# Designing a nanobody against a DUF2867 domain-containing protein

Target, a DUF2867 domain-containing protein from Actinomycetota: MEQLSYIDEHVIRIDAPPSRVWDGLRHYVDGFLRSAEHNALGFLLGARPRAGFAIGGVDPEMQLTLTGQHRFSRYELVFELAEARDGGTQLRAQTYADFPGLRGRIYRALVIGTRGHVVATNHILHSVKRQIVGKH

Starting nanobody, numbered sequentially along its chain: EVQLVESGGGLVQAGGSLRLSCAASGFTVSGNNSYWYRQAPGKEREWVAAIMFSGRTRYADSVKGRFTISRDNSKNTVYLQMNSLKPEDTAVYYCNVKDYVEDDWLEDYWGQGTQVTVSS

A model of the two together, with the target as the first chain:
Amino acid sequence: MEQLSYIDEHVIRIDAPPSRVWDGLRHYVDGFLRSAEHNALGFLLGARPRAGFAIGGVDPEMQLTLTGQHRFSRYELVFELAEARDGGTQLRAQTYADFPGLRGRIYRALVIGTRGHVVATNHILHSVKRQIVGKH
Amino acid sequence: EVQLVESGGGLVQAGGSLRLSCAASGFTVSGNNSYWYRQAPGKEREWVAAIMFSGRTRYADSVKGRFTISRDNSKNTVYLQMNSLKPEDTAVYYCNVKDYVEDDWLEDYWGQGTQVTVSS
């Protein structure tokens, strides 16, 4: 199977055990995928699946892989969970992608070079944290 | 006082093998994600291989099946076994570790690089 190139990763610590973080991550992702099916930008980019991502792999309480592609890029977003040293859970989000051709390289500059993916990735991580920590 | 030191590079004929080492000091490689990159003259630095804190590994397509990344936590060292070397593998190889230092922060540590030259 073809493997995409590593781009970067980001981490957040959530003060909850891995099982709770896993449930929060799954809940967030399932909701995100449902709401994103009608995203006009994804439609214009030719996203497959239409939501922009599909679940590509599940290793419960350890790893969730999202995959997708559109006209300019093929990509994976990999979430990994680990116990933190001081209790709680590290949730890491790793980005893998390629950007074929000249159009792909231009798109890469607009998304990766401006660090737009960093903002989006950190938004996801903090949203998961808010779901878990804010639930009370 | 944090250091990553690469070693094991050199000149080798096509089809040969080399094993690169990346020794860490001032932090531990266990519990962190570790990476190998390479940069050929006049080209952008490119990712080669990764080993996750979990032990899972990933490889660039250009090296898959020929290179193996590994980690020895007792020696605080990351390795890259490079087999079936090709002239296009000629580059300076860099070790990178993303160390978790606080809640939302990964620190990037880089080595100085080790030269690999594959002759035809």
């Amino acid at each position: 199977m073809e493997q995409l190139s590593y781009i970067d990763e980001h981490v957040i610590r959530i003060d909850a055990p891995p099982s709770r973080v896993w449930d929060g991550l799954r809940h967030y992702v399932d909701g995100f995928l449902r709401s994103a099916e009608h995203n006009a930008l994804g439609f214009l980019l030719g996203a497959r699946p239409r939501a922009g991502f599909a679940i590509g792999g599940v290793d419960p309480e350890m790893q969730l892989t999202l995959t997708g592609q559109h006209r300019f890029s093929r990509y994976e977003l990999v979430f990994e969970l680990a116990e933190a040293r001081d209790g709680g859970t590290q949730l890491r989000a790793q980005t893998y992608a390629d950007f074929p051709g000249l159009r792909g390289r231009i798109y890469r500059a607009l998304v990766i070079g401006t660090r737009g993916h960093v903002v989006a990735t950190n938004h996801i991580l903090h949203s998961v944290k808010r779901q878990i920590v804010g639930k009370h | 006082e944090v250091q990553l030191v690469e070693s094991g590079g050199g000149l080798v004929q096509a089809g040969g093998s080399l094993r690169l080492s990346c020794a860490a000091s001032g932090f531990t490689v266990s519990g962190n994600n570790s990476y190998w990159y390479r940069q050929a003259p006049g080209k952008e630095r490119e990712w080669v291989a990764a080993i996750m804190f979990s032990g899972r590994t990933r490889y660039a397509d250009s090296v898959k099946g020929r290179f193996t990344i590994s980690r020895d936590n007792s020696k605080n060292t990351v390795y890259l076994q490079m087999n079936s070397l090709k002239p296009e593998d000629t580059a300076v190889y860099y070790c990178n570790v993303k160390d978790y230092v606080e809640d939302d922060w990964l620190e990037d540590y880089w080595g100085q690089g080790t030269q690999v030259t594959v002759s035809s």

All structures and effects on binding described here are computed predictions, not measurements.

## Variant 1: F53L+Y59W

The predicted effect of F53L+Y59W on binding is strongly favorable relative to the starting design. Both changes lie in the binder's CDR2. Phe53 rests against target Glu80, Ala82 and Arg92. The smaller Leu53 gives up Ala82, keeps the other two, and adds a backbone hydrogen bond to Glu80. At position 59, tryptophan packs against target Gln3 where tyrosine made a backbone hydrogen bond.

Elsewhere, binder Asn33 gains a hydrogen bond to Glu80, Tyr100 meets Asp86, and Asp103 forms a salt bridge with Arg13, although Tyr35 loses its hydrogen bond to Tyr6. Leucine may let CDR2 settle closer to the target's strands, but this variant cannot divide the credit between the changes. Both are kept, forming the baseline, the best design so far.

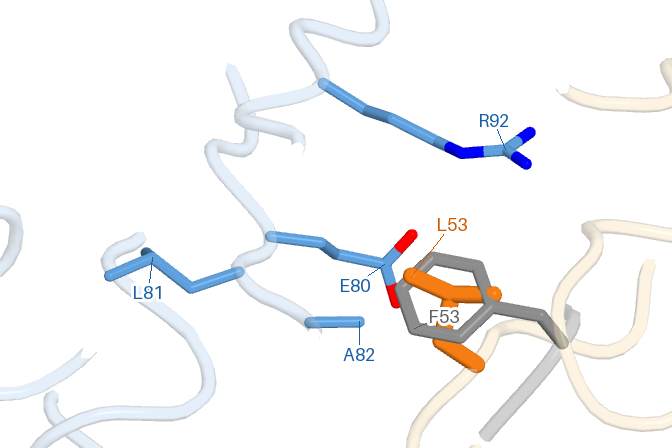
F53L beside target Glu80, Ala82 and Arg92, with the old side chain in gray, the new one in orange and target residues in blue. Only one of the repeated predictions is pictured each time, with dashes for its possible hydrogen bonds; the text goes by what most predictions agree on, which may be fewer bonds.

## Variant 2: R56S+D99N+L106F

With R56S+D99N+L106F, predicted affinity declines sharply from the baseline. In the baseline, Arg56 of CDR2 forms a salt bridge with target Asp59. In CDR3, Asp99 pairs with target Arg85, and Leu106 lies along Glu9, His10 and Val11. The variant removes two charges and puts a larger ring in leucine's place. It has no reliable modelled pose, so the loss cannot be traced to particular contacts. The baseline stays.

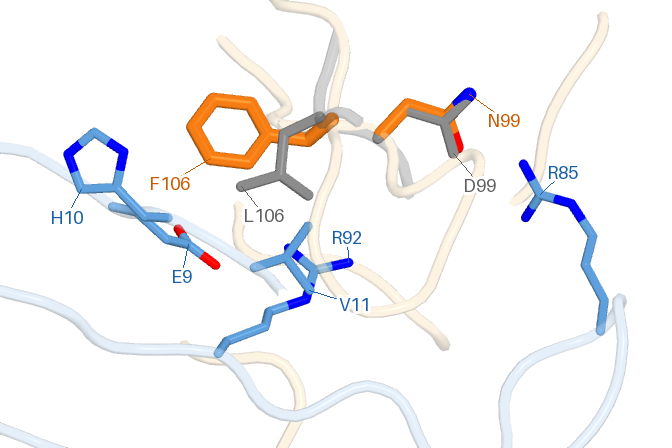
L106F and D99N, superimposed on the baseline pose, with target Glu9, His10, Val11 and Arg85.

## Variant 3: A50L+R58H+D103E

For the binder carrying A50L+R58H+D103E, modelled association with the target is heavily disfavored. In CDR2, Leu50 reaches target Tyr6 and Tyr96, whereas alanine only grazed Tyr96. His58 retains arginine's packing against Tyr96 but loses the salt bridge with Glu76. In CDR3, Asp103 held target Arg13 through both a salt bridge and a backbone-to-backbone hydrogen bond, and its backbone also bonded to Asp86. Glu103 makes no lasting contact despite having the same charge.

Binder Gly31 and Asn33 also lose their hydrogen bonds to Arg92 and Glu9, respectively. The added packing seems a poor exchange for so many polar links, and none of the changes is kept.

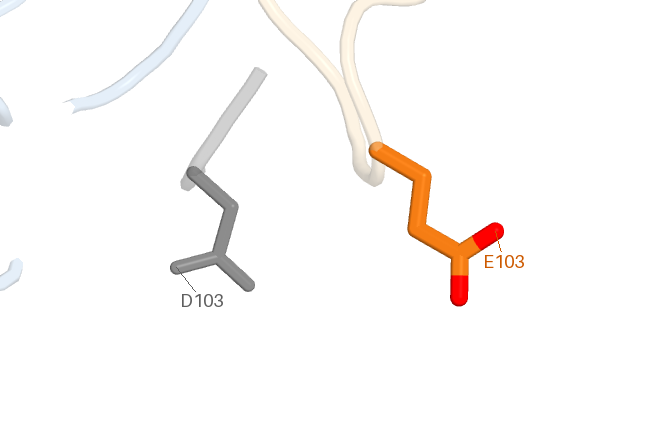
D103E, with the baseline binder superimposed on the new pose and no target residue near enough to be drawn.

## Variant 4: D99N

Modelled in complex with the target, D99N appears to be a weaker binder than the baseline. Asparagine is nearly the same size as aspartate but is neutral. The salt bridge with target Arg85 disappears, leaving this CDR3 residue without a stable partner. A hydrogen bond gained between binder Lys64 and the backbone of target Met1 does not compensate. Because the change stands alone, it suggests that negative charge at position 99 matters. Asp99 remains in the baseline.

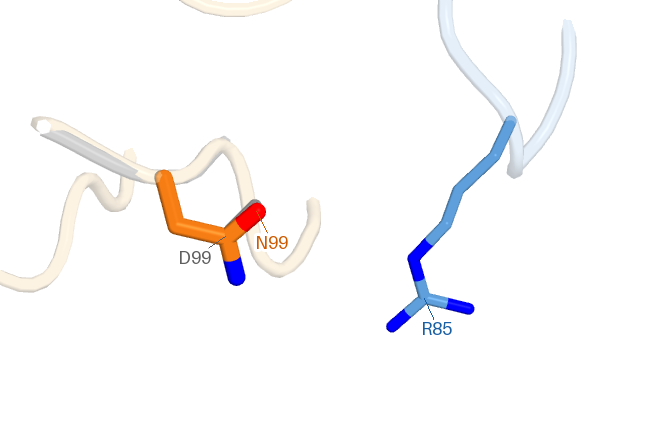
D99N and target Arg85.

## Variant 5: G31T+N33S+D99E

The predicted binding of G31T+N33S+D99E is judged better than that of the baseline. In CDR1, Thr31 preserves glycine's backbone hydrogen bond to target Arg92. Asn33 bonded to target Glu9 and Glu80 and packed against Glu9, while the shorter Ser33 bonds to Glu9 and Arg92. A hydroxyl can both donate and accept hydrogen bonds, which suits a spot between an acid and a base. Glu99 maintains the salt bridge with Arg85.

Binder Tyr35 also regains its bond to Tyr6, while Trp47 picks up packing against Tyr96 and Met52 against Val78. Binder Asp61 no longer sits close to the similarly charged Glu2. All three changes enter the baseline, their separate shares unresolved by this comparison.

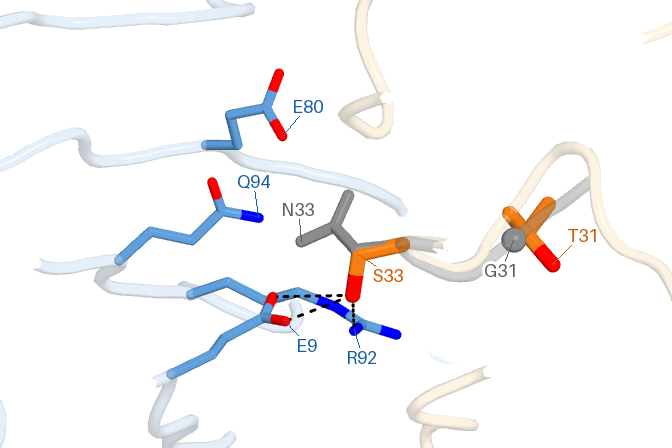
N33S and G31T with target Glu9, Glu80, Arg92 and Gln94.

## Variant 6: Y35T+Y100T

Under Y35T+Y100T, binding is predicted to be much worse. Binder Tyr35, at the end of CDR1, packs against target Tyr6 and hydrogen-bonds to Tyr6, Glu9 and Gln94. Thr35 holds none of these contacts. Tyr100 in CDR3 covers target Val11, Ala84, Asp86 and Gln90 and bonds to Arg85 and Asp86, whereas Thr100 makes only a hydrogen bond to Gln90.

The binder also loses the link from Thr31 to Arg92 and those from Glu99 and Val101 to Arg85. Threonine offers a hydroxyl, but probably lacks the reach and broad surface needed at one or both sites. The tyrosines stay.

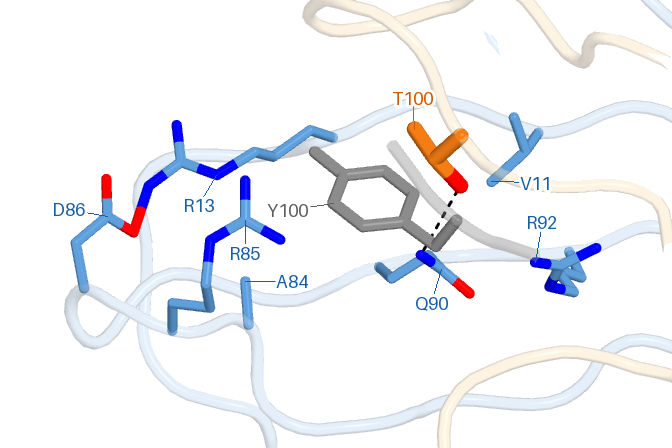
Y100T among target Val11, Ala84, Arg85, Asp86 and Gln90.

## Variant 7: S33K

The computed effect of S33K on binding is strongly unfavorable. Binder Ser33 bridges target Glu9 and Arg92, and with lysine in its place the complex cannot be modelled with confidence. Lysine might seem a natural partner for Glu9, but it is long and would bring a positive charge near Arg92. Crowding and repulsion are both plausible explanations. Ser33 is retained.

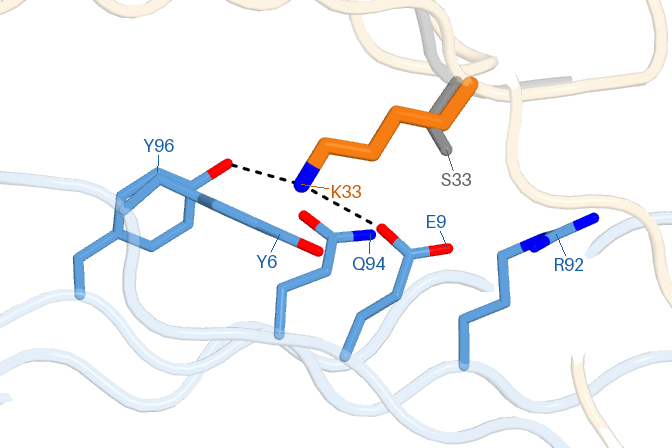
S33K with target Tyr6, Glu9, Arg92, Gln94 and Tyr96.

## Variant 8: S33K+R56P

Predicted affinity for S33K+R56P falls far below the baseline. Besides replacing the serine that links target Glu9 and Arg92, this variant removes binder Arg56, which pairs with Asp59 and hydrogen-bonds to Gln63. Proline has no polar side chain and restricts the backbone. No dependable pose emerges, but since S33K alone has that effect, little can be learned about proline. Neither change is adopted.

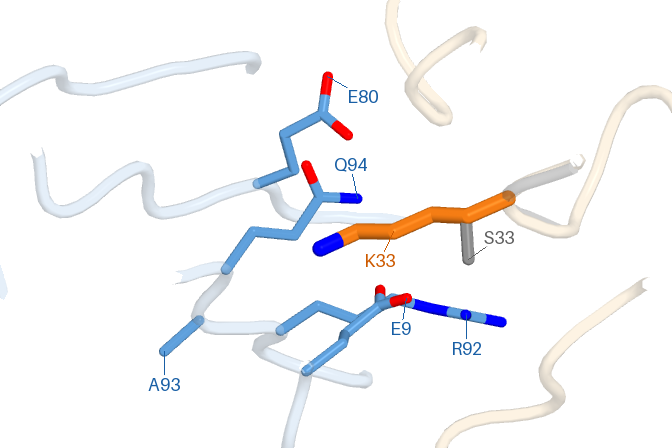
S33K, superimposed on the baseline pose, with target Glu9, Glu80, Arg92 and Gln94.

## Variant 9: S33N

For the binder carrying S33N, predicted association is disfavored relative to the baseline. The restored asparagine again bonds to target Glu9 and Glu80 and packs against Glu9, but lacks serine's bond to Arg92. Binder Thr31 also loses Arg92, Trp47 loses Tyr96, and Met52 loses Val78. Although Arg56 gains packing against Gln63, Asp61 returns to the vicinity of Glu2.

This single reversal undoes several gains of variant 5 and supports a contribution from serine itself. Its small size may allow neighboring residues to seat more closely. The baseline is unchanged.

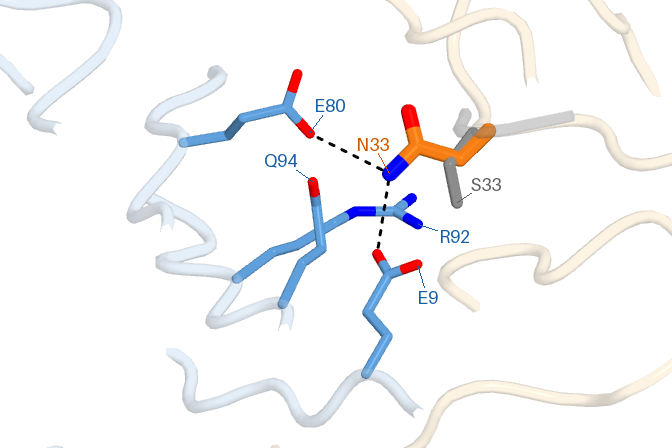
S33N with target Glu9, Glu80, Arg92 and Gln94.

## Variant 10: L53F

In the modelled complex, L53F seems a far weaker binder than the baseline. Binder Leu53 fits against target Glu80 and Arg92, with its backbone bonded to Glu80. Restoring phenylalanine leaves no trustworthy pose. The starting design did accommodate this ring, so an outright clash is too simple an explanation. More likely, the compact, flexible leucine better suits the interface as it now stands. Leucine is kept.

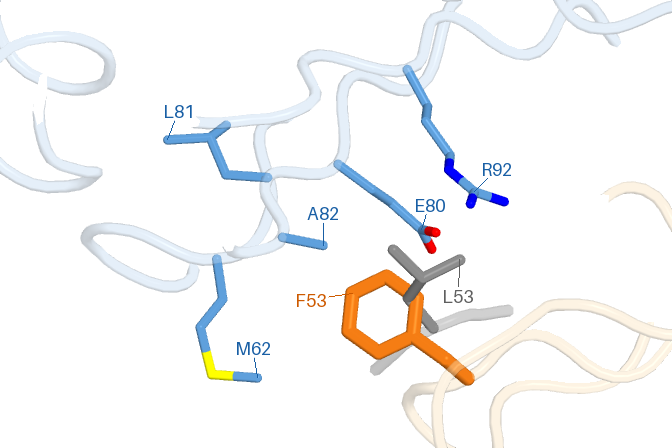
L53F with target Met62, Glu80, Ala82 and Arg92.

## Variant 11: Y35H+S54T

Against the baseline, the computed binding of Y35H+S54T is judged about equivalent. Binder His35 still packs against target Tyr6 but loses tyrosine's hydrogen bonds to Tyr6, Glu9 and Gln94. In CDR2, Thr54 preserves serine's bonds to target Gln63 and Glu80 and adds packing against Met62 and Glu80, as its extra methyl group would allow. Binder Thr31 gains a backbone bond to Gln90.

Either the ring at position 35 matters more than its hydrogen bonds, or gains elsewhere offset their loss. The baseline keeps Tyr35 and Ser54.

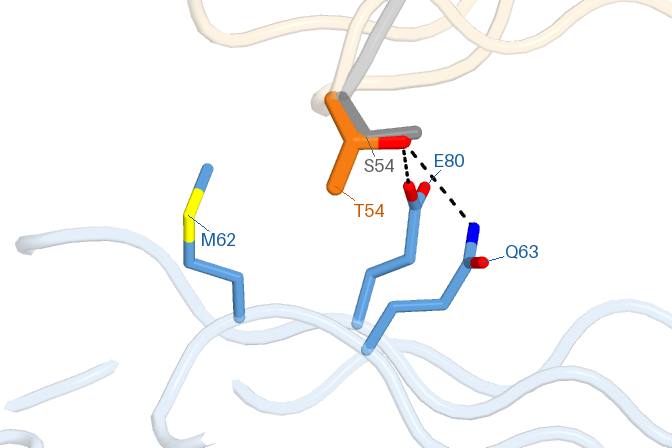
S54T with target Met62, Gln63 and Glu80.

## Variant 12: R56I+V101L+D104T

Under R56I+V101L+D104T, expected binding is much worse. Isoleucine cannot reproduce the polar contacts of binder Arg56 with target Asp59 and Gln63. In CDR3, Val101 bonds through its backbone to target Arg85, and Asp104 lies against Ile12 while bonding to the backbone of Arg13. Replacing these two might disturb the loop, but the variant's pose is too uncertain to identify a cause. All three changes are dropped.

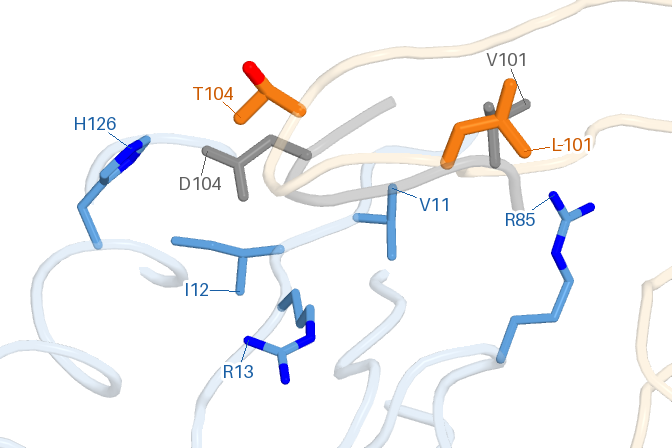
D104T and V101L with target Val11, Ile12, Arg13, Arg85 and His126.

## Variant 13: Y35D+W105Y

The modelled effect of Y35D+W105Y on binding is markedly unfavorable. Binder Asp35 makes only marginal contact with target Tyr6 and none of tyrosine's hydrogen bonds. At CDR3 position 105, tryptophan and tyrosine alike merely brush Val11. Binder Ser33 loses its bond to Arg92, and Asp61 again approaches Glu2.

Position 35 is the likelier cause, since aspartate removes the ring and adds negative charge near Glu9. This fits the results with threonine and histidine, although each came with a second change. The baseline stands.

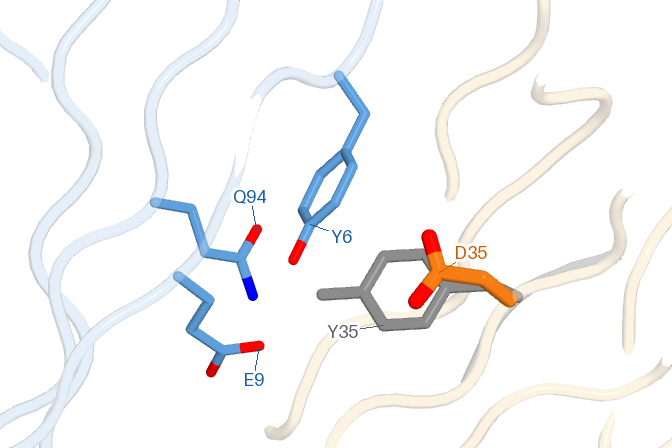
Y35D with target Tyr6, Glu9 and Gln94.

## Variant 14: R56T

With R56T, predicted affinity improves over the baseline. Binder Thr56 keeps the hydrogen bond to target Gln63 and gives up the salt bridge with Asp59, so the contacts alone do not explain the gain. An exposed salt bridge can be worth little when a long, flexible side chain must be immobilized to form it, and threonine may reach Gln63 at lower cost. The earlier serine, proline and isoleucine substitutions all came with other changes and cannot test this idea. R56T joins the baseline.

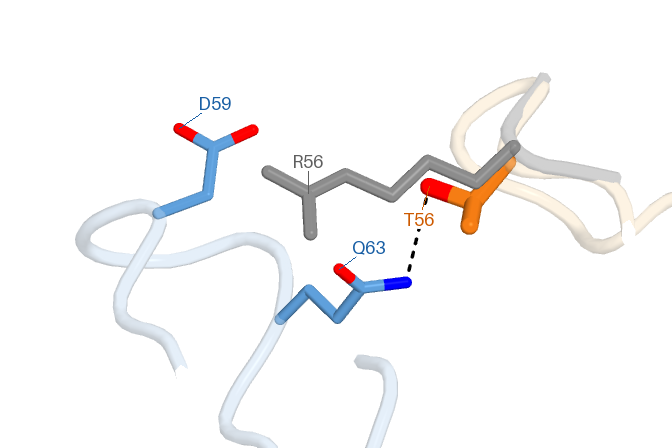
R56T with target Asp59 and Gln63.

## Variant 15: T31Y+D103K

For the binder carrying T31Y+D103K, computed association is disfavored relative to the baseline. Tyr31 retains the backbone bond to target Arg92, as glycine and threonine did. Lys103 only skims target Ile12 and Arg13, losing aspartate's salt bridge and backbone bonds. Reversing the charge removes an acid from beside target Asp86, but sets a positive group near Arg13. Glutamate also lost these contacts in variant 3, so length may matter as well as charge, though neither variant isolates position 103. Neither change is kept.

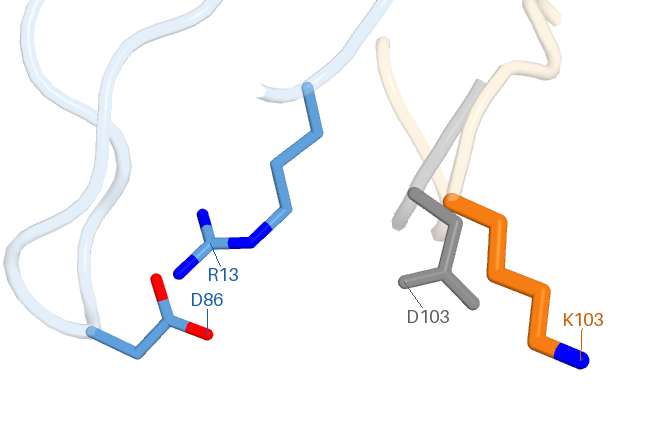
D103K with target Arg13 and Asp86.

## The final design

The best design is variant 14, which carries G31T+N33S+F53L+R56T+Y59W+D99E. It has a confidently modelled interface and is predicted to bind far better than the starting nanobody.

Final sequence: EVQLVESGGGLVQAGGSLRLSCAASGFTVSTNSSYWYRQAPGKEREWVAAIMLSGTTRWADSVKGRFTISRDNSKNTVYLQMNSLKPEDTAVYYCNVKEYVEDDWLEDYWGQGTQVTVSS

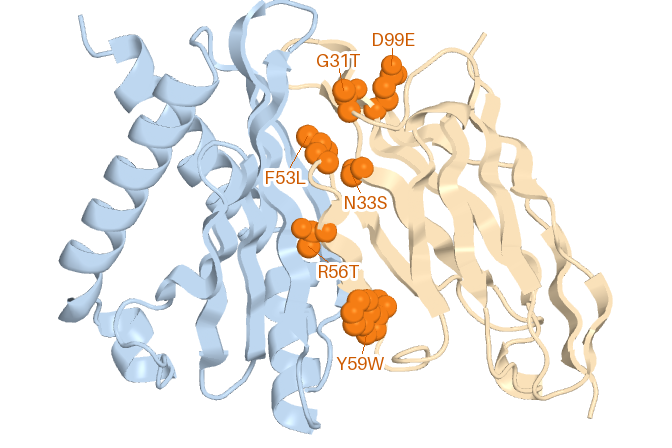
The final complex, with the target in pale blue, the binder in pale orange and the side chains that differ from the start as orange spheres.

## What the predictions favor against this target

Single changes give the firmest guidance. The predictions favor a small hydroxyl at binder position 33, between target Glu9 and Arg92, and leucine at 53, against Glu80 and Arg92. They prefer threonine to arginine at 56, beside Gln63, and an acid at 99, facing Arg85. Lysine or asparagine at 33, phenylalanine at 53 and a neutral amide at 99 are best avoided.

Combined changes give more tentative support to a ring at binder position 35 against target Tyr6, and to tyrosine at 100 across Val11 and the segment from Ala84 to Gln90. They also suggest keeping aspartate at 103 to hold Arg13, and arginine at 58 to pair with Glu76. Binder Trp47, Met52 and Leu106 supply further packing along the target's strands. Overall, the predictions favor compact residues at 33, 53 and 56 and disfavor variants that strip away the flanking aromatic rings or the charge pairs with Arg13 and Arg85.